# A nanobody interface on a Bacteroidales DUF4248 protein

A tryptophan on a helix, followed a turn later by a pair of histidines, marked the site on the target, a DUF4248 domain-containing protein from Bacteroidales. The binder was a nanobody (VHH) of 113 residues. All structures and outcomes here were predicted rather than measured, and real binding may differ.

Target sequence: MNQREDEREGWPVKPYYKRDLAVAYAPDITPVAALNRLSSWVHHHKVLYRALADSGYTDRQRMFNSVQVELIFRYLGRP

Starting nanobody: QVQLQESGGGLVQAGGSLRLSCAASGNTYEALLVGWYRQAPGKEREFVAAINVGGRTRYADSVKGRFTISRDNAKNTVYLQMNSLKPEDTAVYYCASGEGEYWGQGTQVTVSS

Predicted starting complex, target first:
Amino acid sequence: MNQREDEREGWPVKPYYKRDLAVAYAPDITPVAALNRLSSWVHHHKVLYRALADSGYTDRQRMFNSVQVELIFRYLGRP
Amino acid sequence: QVQLQESGGGLVQAGGSLRLSCAASGNTYEALLVGWYRQAPGKEREFVAAINVGGRTRYADSVKGRFTISRDNAKNTVYLQMNSLKPEDTAVYYCASGEGEYWGQGTQVTVSS
Repeated sequence: MNQREDEREGWPVKPYYKRDLAVAYAPDITPVAALNRLSSWVHHHKVLYRALADSGYTDRQRMFNSVQVELIFRYLGRP
Repeated sequence: QVQLQESGGGLVQAGGSLRLSCAASGNTYEALLVGWYRQAPGKEREFVAAINVGGRTRYADSVKGRFTISRDNAKNTVYLQMNSLKPEDTAVYYCASGEGEYWGQGTQVTVSS
């Protein structure tokens, strides 16, 4: 797949708190609403959710690890 | 899984405009990140523009200022507004979801001088 190199430099693949990513995707709403939207995107994107589950992801996590962040950026794009 | 279908291609004179559409159906949650790509005969496919789940947009340098990507969530459709078209923009334009997990069939854009 074609790469968007400029986007990578703004958001490196590394661990991020779920709240920070959620707010980055939706900065104009409350953090709670942003988290709910991120959860909805992740759970309804079947390919992404399967990949996250295979990596050991659970909804109880407060952070995404680097593997999970790479998956999120792949399917949802960098914020 | 999601299905993507492009439309809006055609023949246009240099300096003109076209709007391409990428309609998503099926599991549209798999089209939260959508990109436009193009391929001219004998050339590699190249990135044109993308819109992410949050609405942030990206553009290839060759189209910045001339093309605008946008999304209508109610219609599950992503648009590429192409203004100030040049013969160099002639290509088959494809929309794709994610990092290329799903692709549309392509729509031909031909810009005559």

Numbering runs sequentially along each chain rather than by an antibody scheme. At the start, the binder's CDR1 loop covered target Trp41, His44, His45, Val47 and Tyr75 to Gly77. CDR2 reached target Glu7, Tyr25, Trp41 and the C-terminal stretch ending at Pro79, while CDR3 lay against target Arg74 and Tyr75. Each design was made from, and compared with, the best one so far, called the template.

## The CDR1 leucines and the flanking loops

The first design, Leu33Val/Glu99Asn, changed a CDR1 leucine resting on target Tyr75, Leu76 and Gly77, and a CDR3 glutamate lying against target Arg74. In this variant, the binder's predicted hold on the target was much weaker. The model could not place the nanobody reliably, and this design alone could not separate the two replacements.

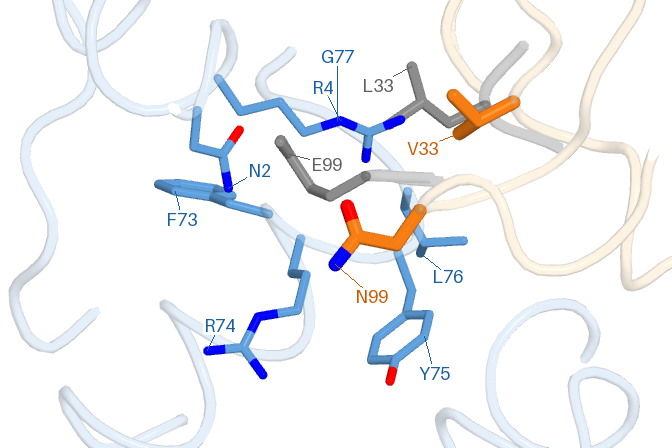
Leu33Val/Glu99Asn near target Arg74 to Gly77, with old side chains in gray, new ones in orange and target residues in blue. Dashes in these pictures mark polar contacts in a single prediction; the description keeps to bonds found in a majority of the models.

Leu32Phe enlarged the neighboring CDR1 leucine, which sat against target Trp41 and Leu76. It seemed to diminish predicted affinity sharply. The phenylalanine kept both partners and added target His45, but binder Asn27 and Glu30 lost their hydrogen bonds to the target backbone, and binder Tyr29 left target Trp41. The ring may have fitted only by displacing other parts of CDR1.

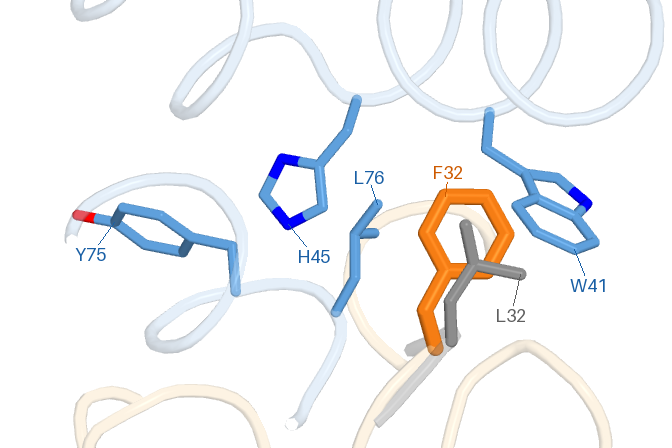
Leu32Phe with target Trp41, His45, Tyr75 and Leu76.

Arg56Val replaced a CDR2 arginine that lay against target Pro79 and hydrogen-bonded to its backbone. Versus the template, this variant was predicted to be the weaker binder. Valine still touched the proline, but its side chain cannot donate a hydrogen bond, which probably accounted for the loss.

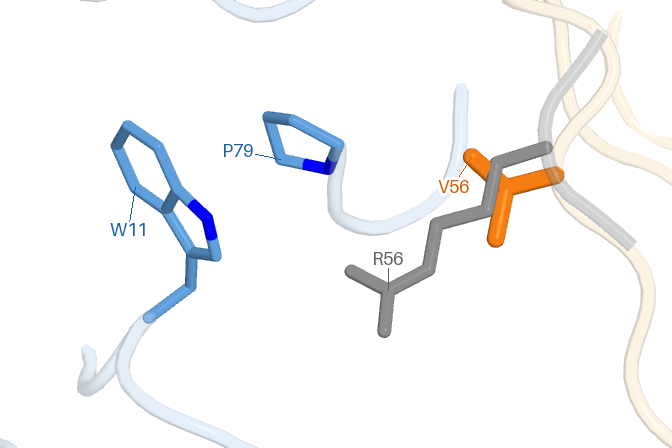
Arg56Val with target Trp11 and Pro79.

Leu32Val/Arg56Phe altered both the leucine on target Trp41 and Leu76 and the arginine bonded to target Pro79. Per the model, the pair probably lowered affinity a great deal. No dependable binding arrangement emerged. A shorter side chain at 32 and the missing donor at 56 could each have contributed.

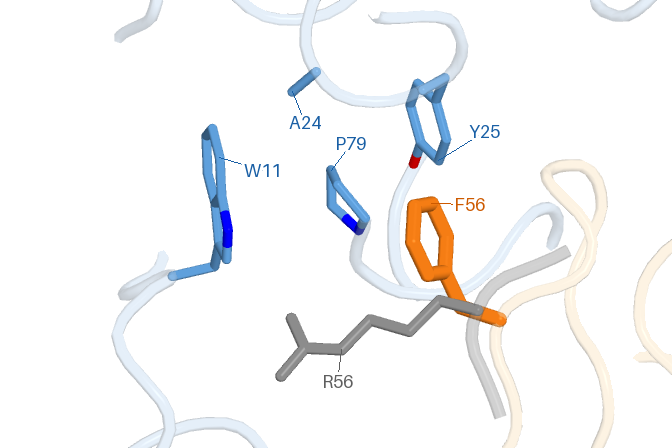
Arg56Phe with target Trp11, Ala24, Tyr25 and Pro79.

## CDR3 and the polar contacts

Tyr102Gln changed a CDR3 tyrosine that only grazed target Val47. In this variant, the binder's modelled hold was stronger, and it became the template. The glutamine made no lasting contact with the target, so the contacts did not explain the gain.

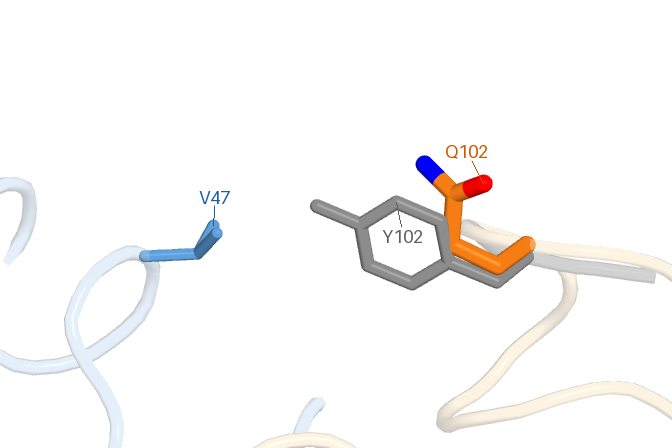
Tyr102Gln with target Val47.

Glu99Asn, now on its own, replaced the CDR3 glutamate beside target Arg74. It appeared to diminish the computed affinity. Asparagine still lay against the arginine, but it is shorter and uncharged, so it may have offered less surface or less electrostatic attraction.

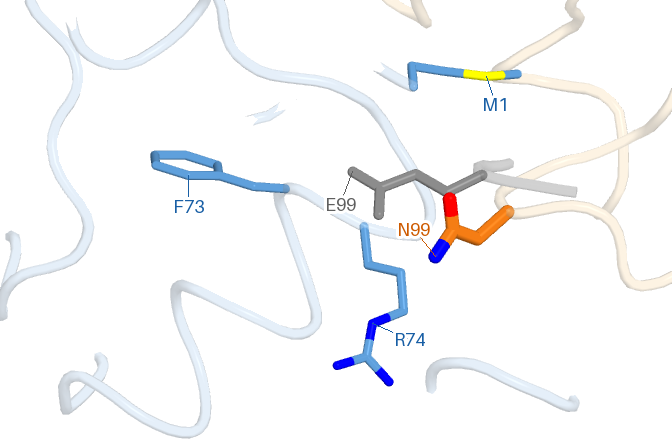
Glu99Asn with target Met1, Phe73 and Arg74.

Asn27Val/Glu99Asp removed a CDR1 asparagine that hydrogen-bonded to the backbone of target His44 and shortened the glutamate on target Arg74. Against the template, this design was expected to be a far weaker binder. Binder Asp99 stayed on target Arg74 and gained a backbone-to-backbone hydrogen bond with it. However, the nanobody shifted, its Val27 found no stable partner, and its Leu33 lost target Tyr75. The new bond apparently did not compensate for the shift, which either replacement could have caused.

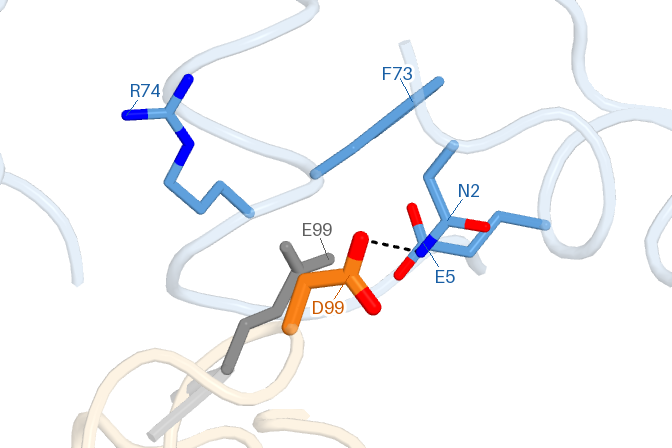
Glu99Asp with target Asn2, Glu5, Phe73 and Arg74.

Arg58His changed a CDR2 arginine that, in the current template, rested against target Glu9. According to the model, it probably lowered affinity. The histidine met target Glu7 instead. Being shorter and mostly neutral, it was likely a poorer match for this acidic stretch near the target's N-terminus.

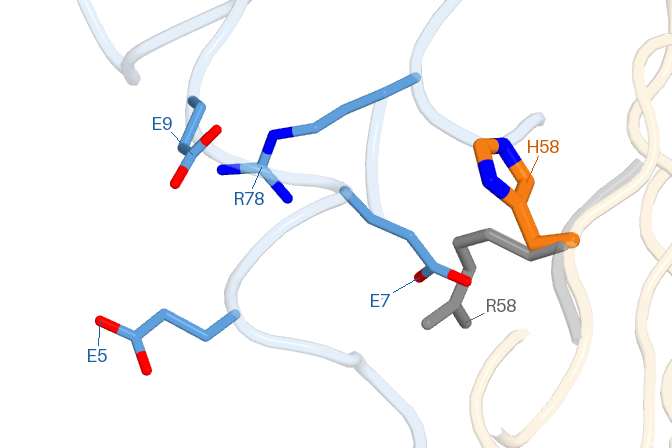
Arg58His with target Glu5, Glu7, Glu9 and Arg78.

## Along CDR1 and the CDR2 turn

Asn27Tyr put an aromatic ring in place of the asparagine bonded to the backbone of target His44. The binder's predicted hold was much weaker in this variant. The tyrosine touched target His44, His45 and Lys46 and bonded to the backbone of target Val47, and further contacts appeared at target Arg74 and Tyr75. Yet binder Tyr29 lost target His44, and binder Glu30 lost target His45 and its bond to Lys46. The ring seems to have taken over its neighbors' partners, at a cost that the added contacts did not repay.

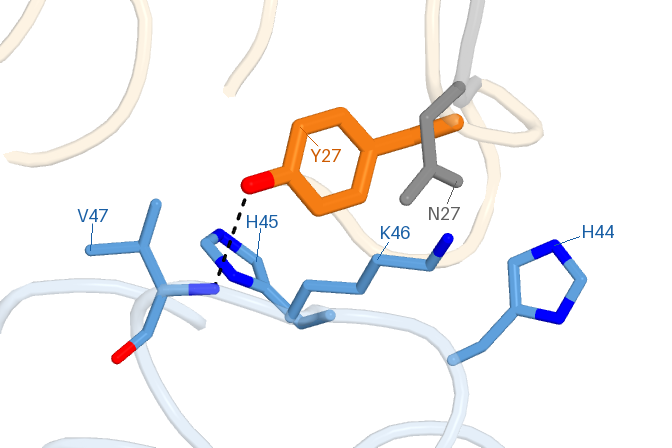
Asn27Tyr with target His44, His45, Lys46 and Val47.

Gly54Ala/Arg56Thr lay wholly within CDR2. The glycine had brushed target Tyr25, while the arginine held target Pro79 and, in this template, formed a salt bridge with target Glu9. The pair seemed to reduce predicted affinity. Alanine settled against the tyrosine, but threonine hardly reached the proline and made neither the hydrogen bond nor the salt bridge. Those losses plausibly outweighed the added methyl contact.

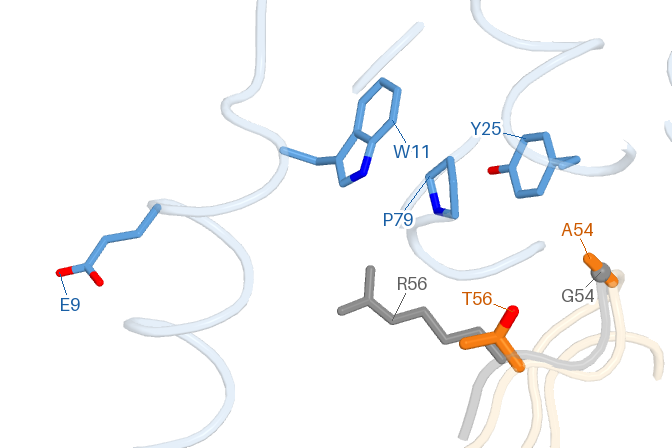
Gly54Ala/Arg56Thr with target Glu9, Trp11, Tyr25 and Pro79.

Tyr29Phe/Glu30Lys changed adjacent CDR1 residues. The tyrosine had leaned on target Trp41 and His44, and the glutamate had touched target His45 and bonded to the backbone of Lys46 and Val47. Versus the template, the variant was modelled as much the weaker binder. Neither new residue kept a steady contact, and the nanobody moved: its Leu32 left target Trp41 and Leu76 for His45, its Ala31 met the tryptophan, and its Asn27 lost its hydrogen bond. The charge reversal was a plausible cause, since a lysine side chain cannot accept bonds from backbone amides, but the missing tyrosine hydroxyl may also have mattered.

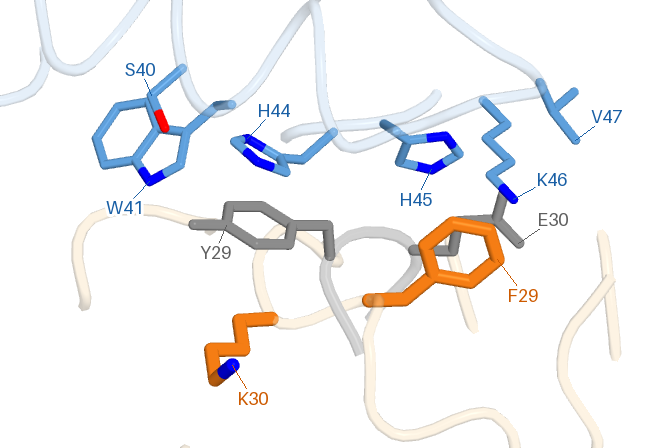
Tyr29Phe/Glu30Lys with target Trp41 and His44 to Val47.

Leu33Val, this time alone, shortened the leucine spanning target Tyr75, Leu76 and Gly77. Per the model, it probably lowered affinity severely. The complex could not be predicted with confidence, so this replacement was damaging even without Glu99Asn. Valine may have been too short to cover the end of the target helix.

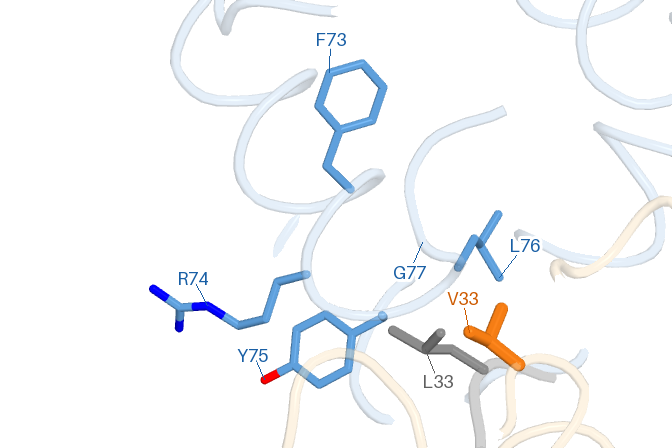
Leu33Val with target Phe73 to Gly77.

Leu32Ile moved the branch point of the side chain lying on target Trp41 and Leu76. In this variant, the computed hold on the target was far weaker, and the nanobody had no well-defined placement. Because the two residues match in size and are similarly hydrophobic, the result suggested that shape mattered here, either for packing or for the conformation of the loop.

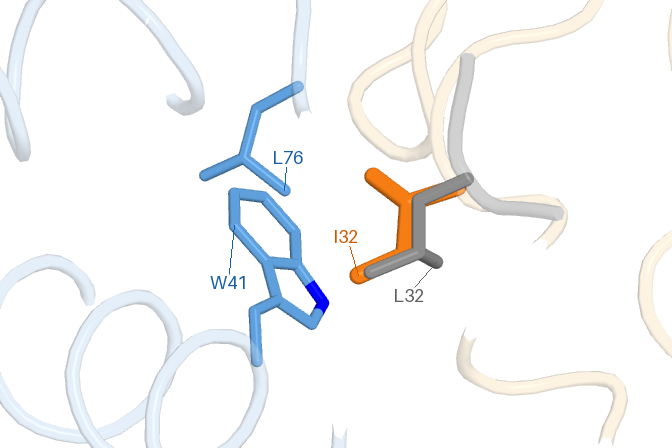
Leu32Ile with target Trp41 and Leu76.

Glu30Ile/Gly54Lys replaced the glutamate engaging target His45 to Val47 and the glycine at the edge of target Tyr25. The combination seemed to diminish modelled affinity greatly. No trustworthy contacts could be read from the prediction. Isoleucine cannot make the glutamate's side-chain hydrogen bonds, and lysine may have crowded the CDR2 turn, but neither was tested alone.

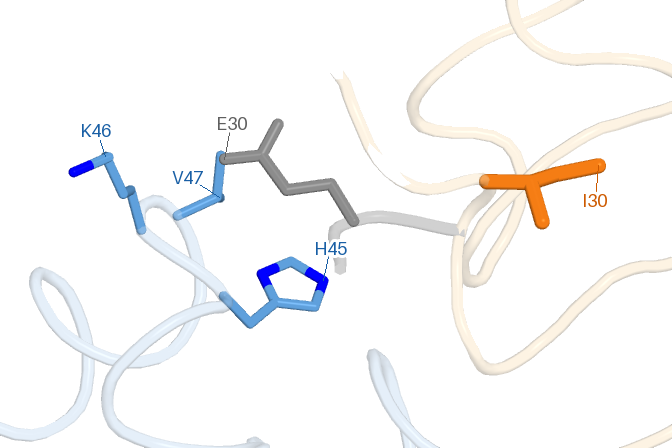
Glu30Ile, laid onto the earlier design's pose, with target His45, Lys46 and Val47.

## The CDR3 tip and the other loops

Asn27Asp/Glu99Leu gave a negative charge to the CDR1 position bonded to target His44 and removed one from the CDR3 position on target Arg74. Compared with the template, this variant was predicted to be the stronger binder, and both replacements were carried forward with Tyr102Gln. Binder Leu99 lay against target Met1 and Arg74 and made a backbone-to-backbone hydrogen bond with the latter. In CDR1, Asp27 had no persistent contact, Leu32 gained target His45, and Glu30 lost its bond to target Lys46. Hydrophobic packing against the methionine and the arginine's aliphatic stem may have helped, although the gain could not be assigned to either replacement.

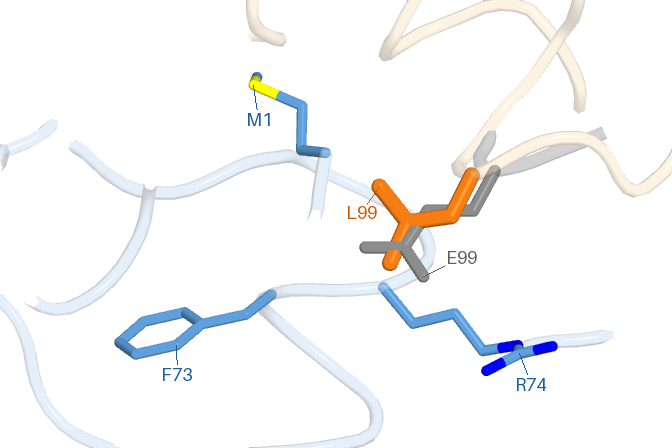
Glu99Leu with target Met1, Phe73 and Arg74.

Leu99Trp enlarged the new leucine on target Met1 and Arg74. By the model's estimate, it probably lowered affinity. The tryptophan touched target Arg74 and Tyr75 but gave up the methionine and the backbone hydrogen bond, which suggested that it was too bulky to sit where leucine had.

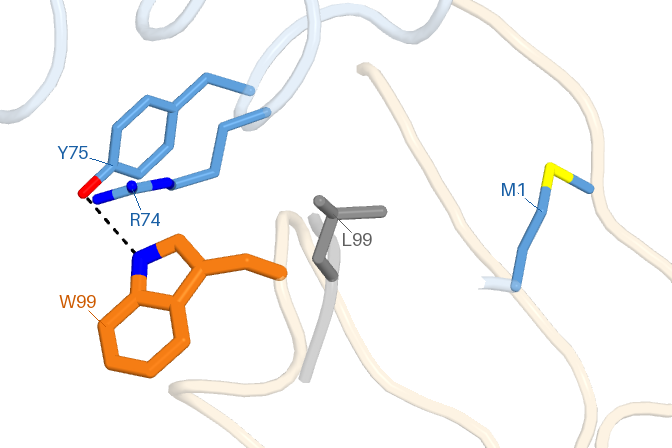
Leu99Trp with target Met1, Arg74 and Tyr75.

Gly98Leu added a side chain to a CDR3 glycine in marginal contact with target Arg74. In this variant, the binder's expected hold was much weaker. The model found no convincing way to seat the nanobody. There may have been no room for leucine, or the loop may have needed backbone angles that favor glycine.

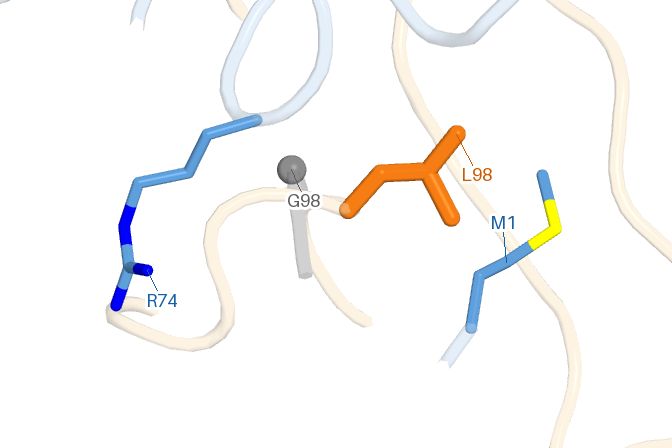
Gly98Leu, laid onto the earlier design's pose, with target Met1 and Arg74.

Ala50Met/Arg56Ile changed a CDR2 alanine with no regular target partner and the arginine bonded to target Pro79. The pair appeared to diminish predicted affinity. Methionine found no partner either, and isoleucine touched the proline without bonding to it. Elsewhere, binder Asn52 gained target Tyr25, and binder Leu99 lost its backbone bond to target Arg74. The result resembled that of Arg56Val, though the methionine could have contributed.

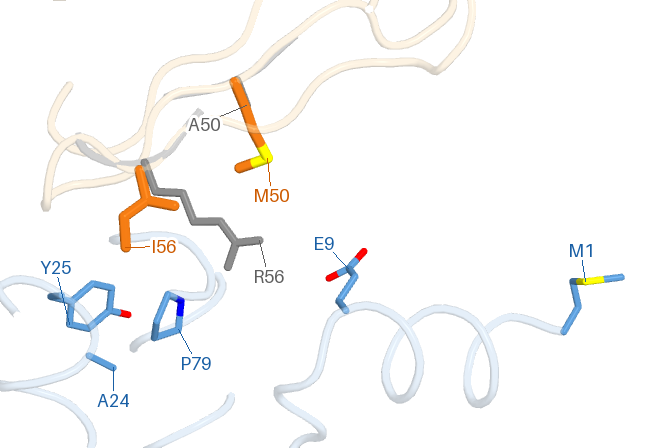
Ala50Met/Arg56Ile with target Met1, Glu9, Tyr25 and Pro79.

Leu32Trp replaced the leucine that now touched target Trp41, His45 and Leu76. Versus the template, the variant was computed to be a far weaker binder. The new ring kept target Trp41 and Leu76 and exchanged His45 for His44. That small change hardly explained so large a drop, but a site fitted closely to leucine would account for every replacement tried at this position.

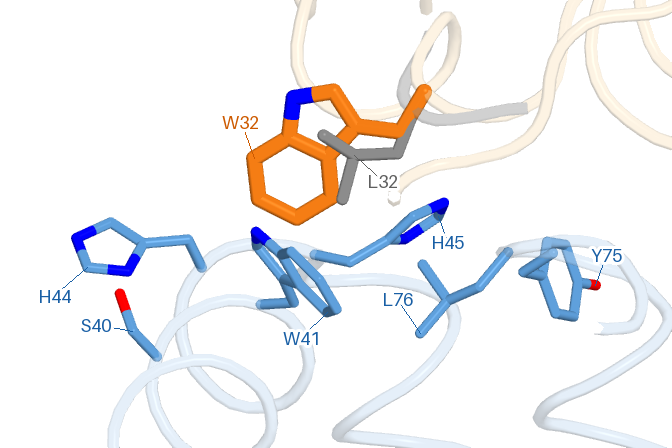
Leu32Trp with target Trp41, His44, His45 and Leu76.

## The interface as a whole

The best design overall was Asn27Asp/Glu99Leu/Tyr102Gln. It was predicted to bind far better than the starting nanobody, and its interface was modelled with confidence.

Final nanobody: QVQLQESGGGLVQAGGSLRLSCAASGDTYEALLVGWYRQAPGKEREFVAAINVGGRTRYADSVKGRFTISRDNAKNTVYLQMNSLKPEDTAVYYCASGLGEQWGQGTQVTVSS

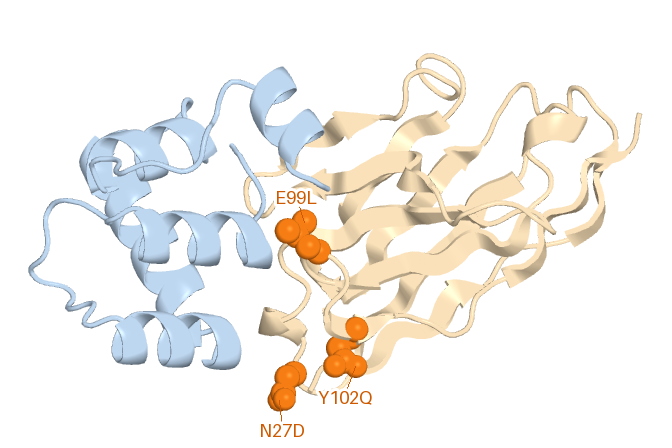
The final complex, with the target in pale blue, the binder in pale orange and the side chains that differ from the start as orange spheres.

The predictions favored a hydrophobic center built on binder Leu32, against target Trp41, His45 and Leu76, and binder Leu33, across target Tyr75 to Gly77. Binder Val53 and Asn52 also engaged the target's C-terminal stretch but were never varied. Beside this center, long, positively charged hydrogen-bond donors were preferred: binder Arg56 bonded to target Pro79, and binder Arg58 formed a salt bridge with target Glu9 and bonded to the backbone of Arg78 and Pro79. In CDR3, the model favored glycine at 98, glutamine over tyrosine at 102, and leucine at 99 against target Met1 and Arg74, a replacement tested only alongside binder Asp27.

The predictions argued against aromatic or beta-branched residues at binder position 32, valine at 33, loss of either CDR2 arginine, and added bulk at 27 or 98, as well as tryptophan or asparagine at 99. They also favored keeping binder Tyr29, Glu30 and Gly54, though only on the evidence of paired replacements. Overall, they favored side chains that fitted the site while leaving the neighboring CDR1 contacts largely in place.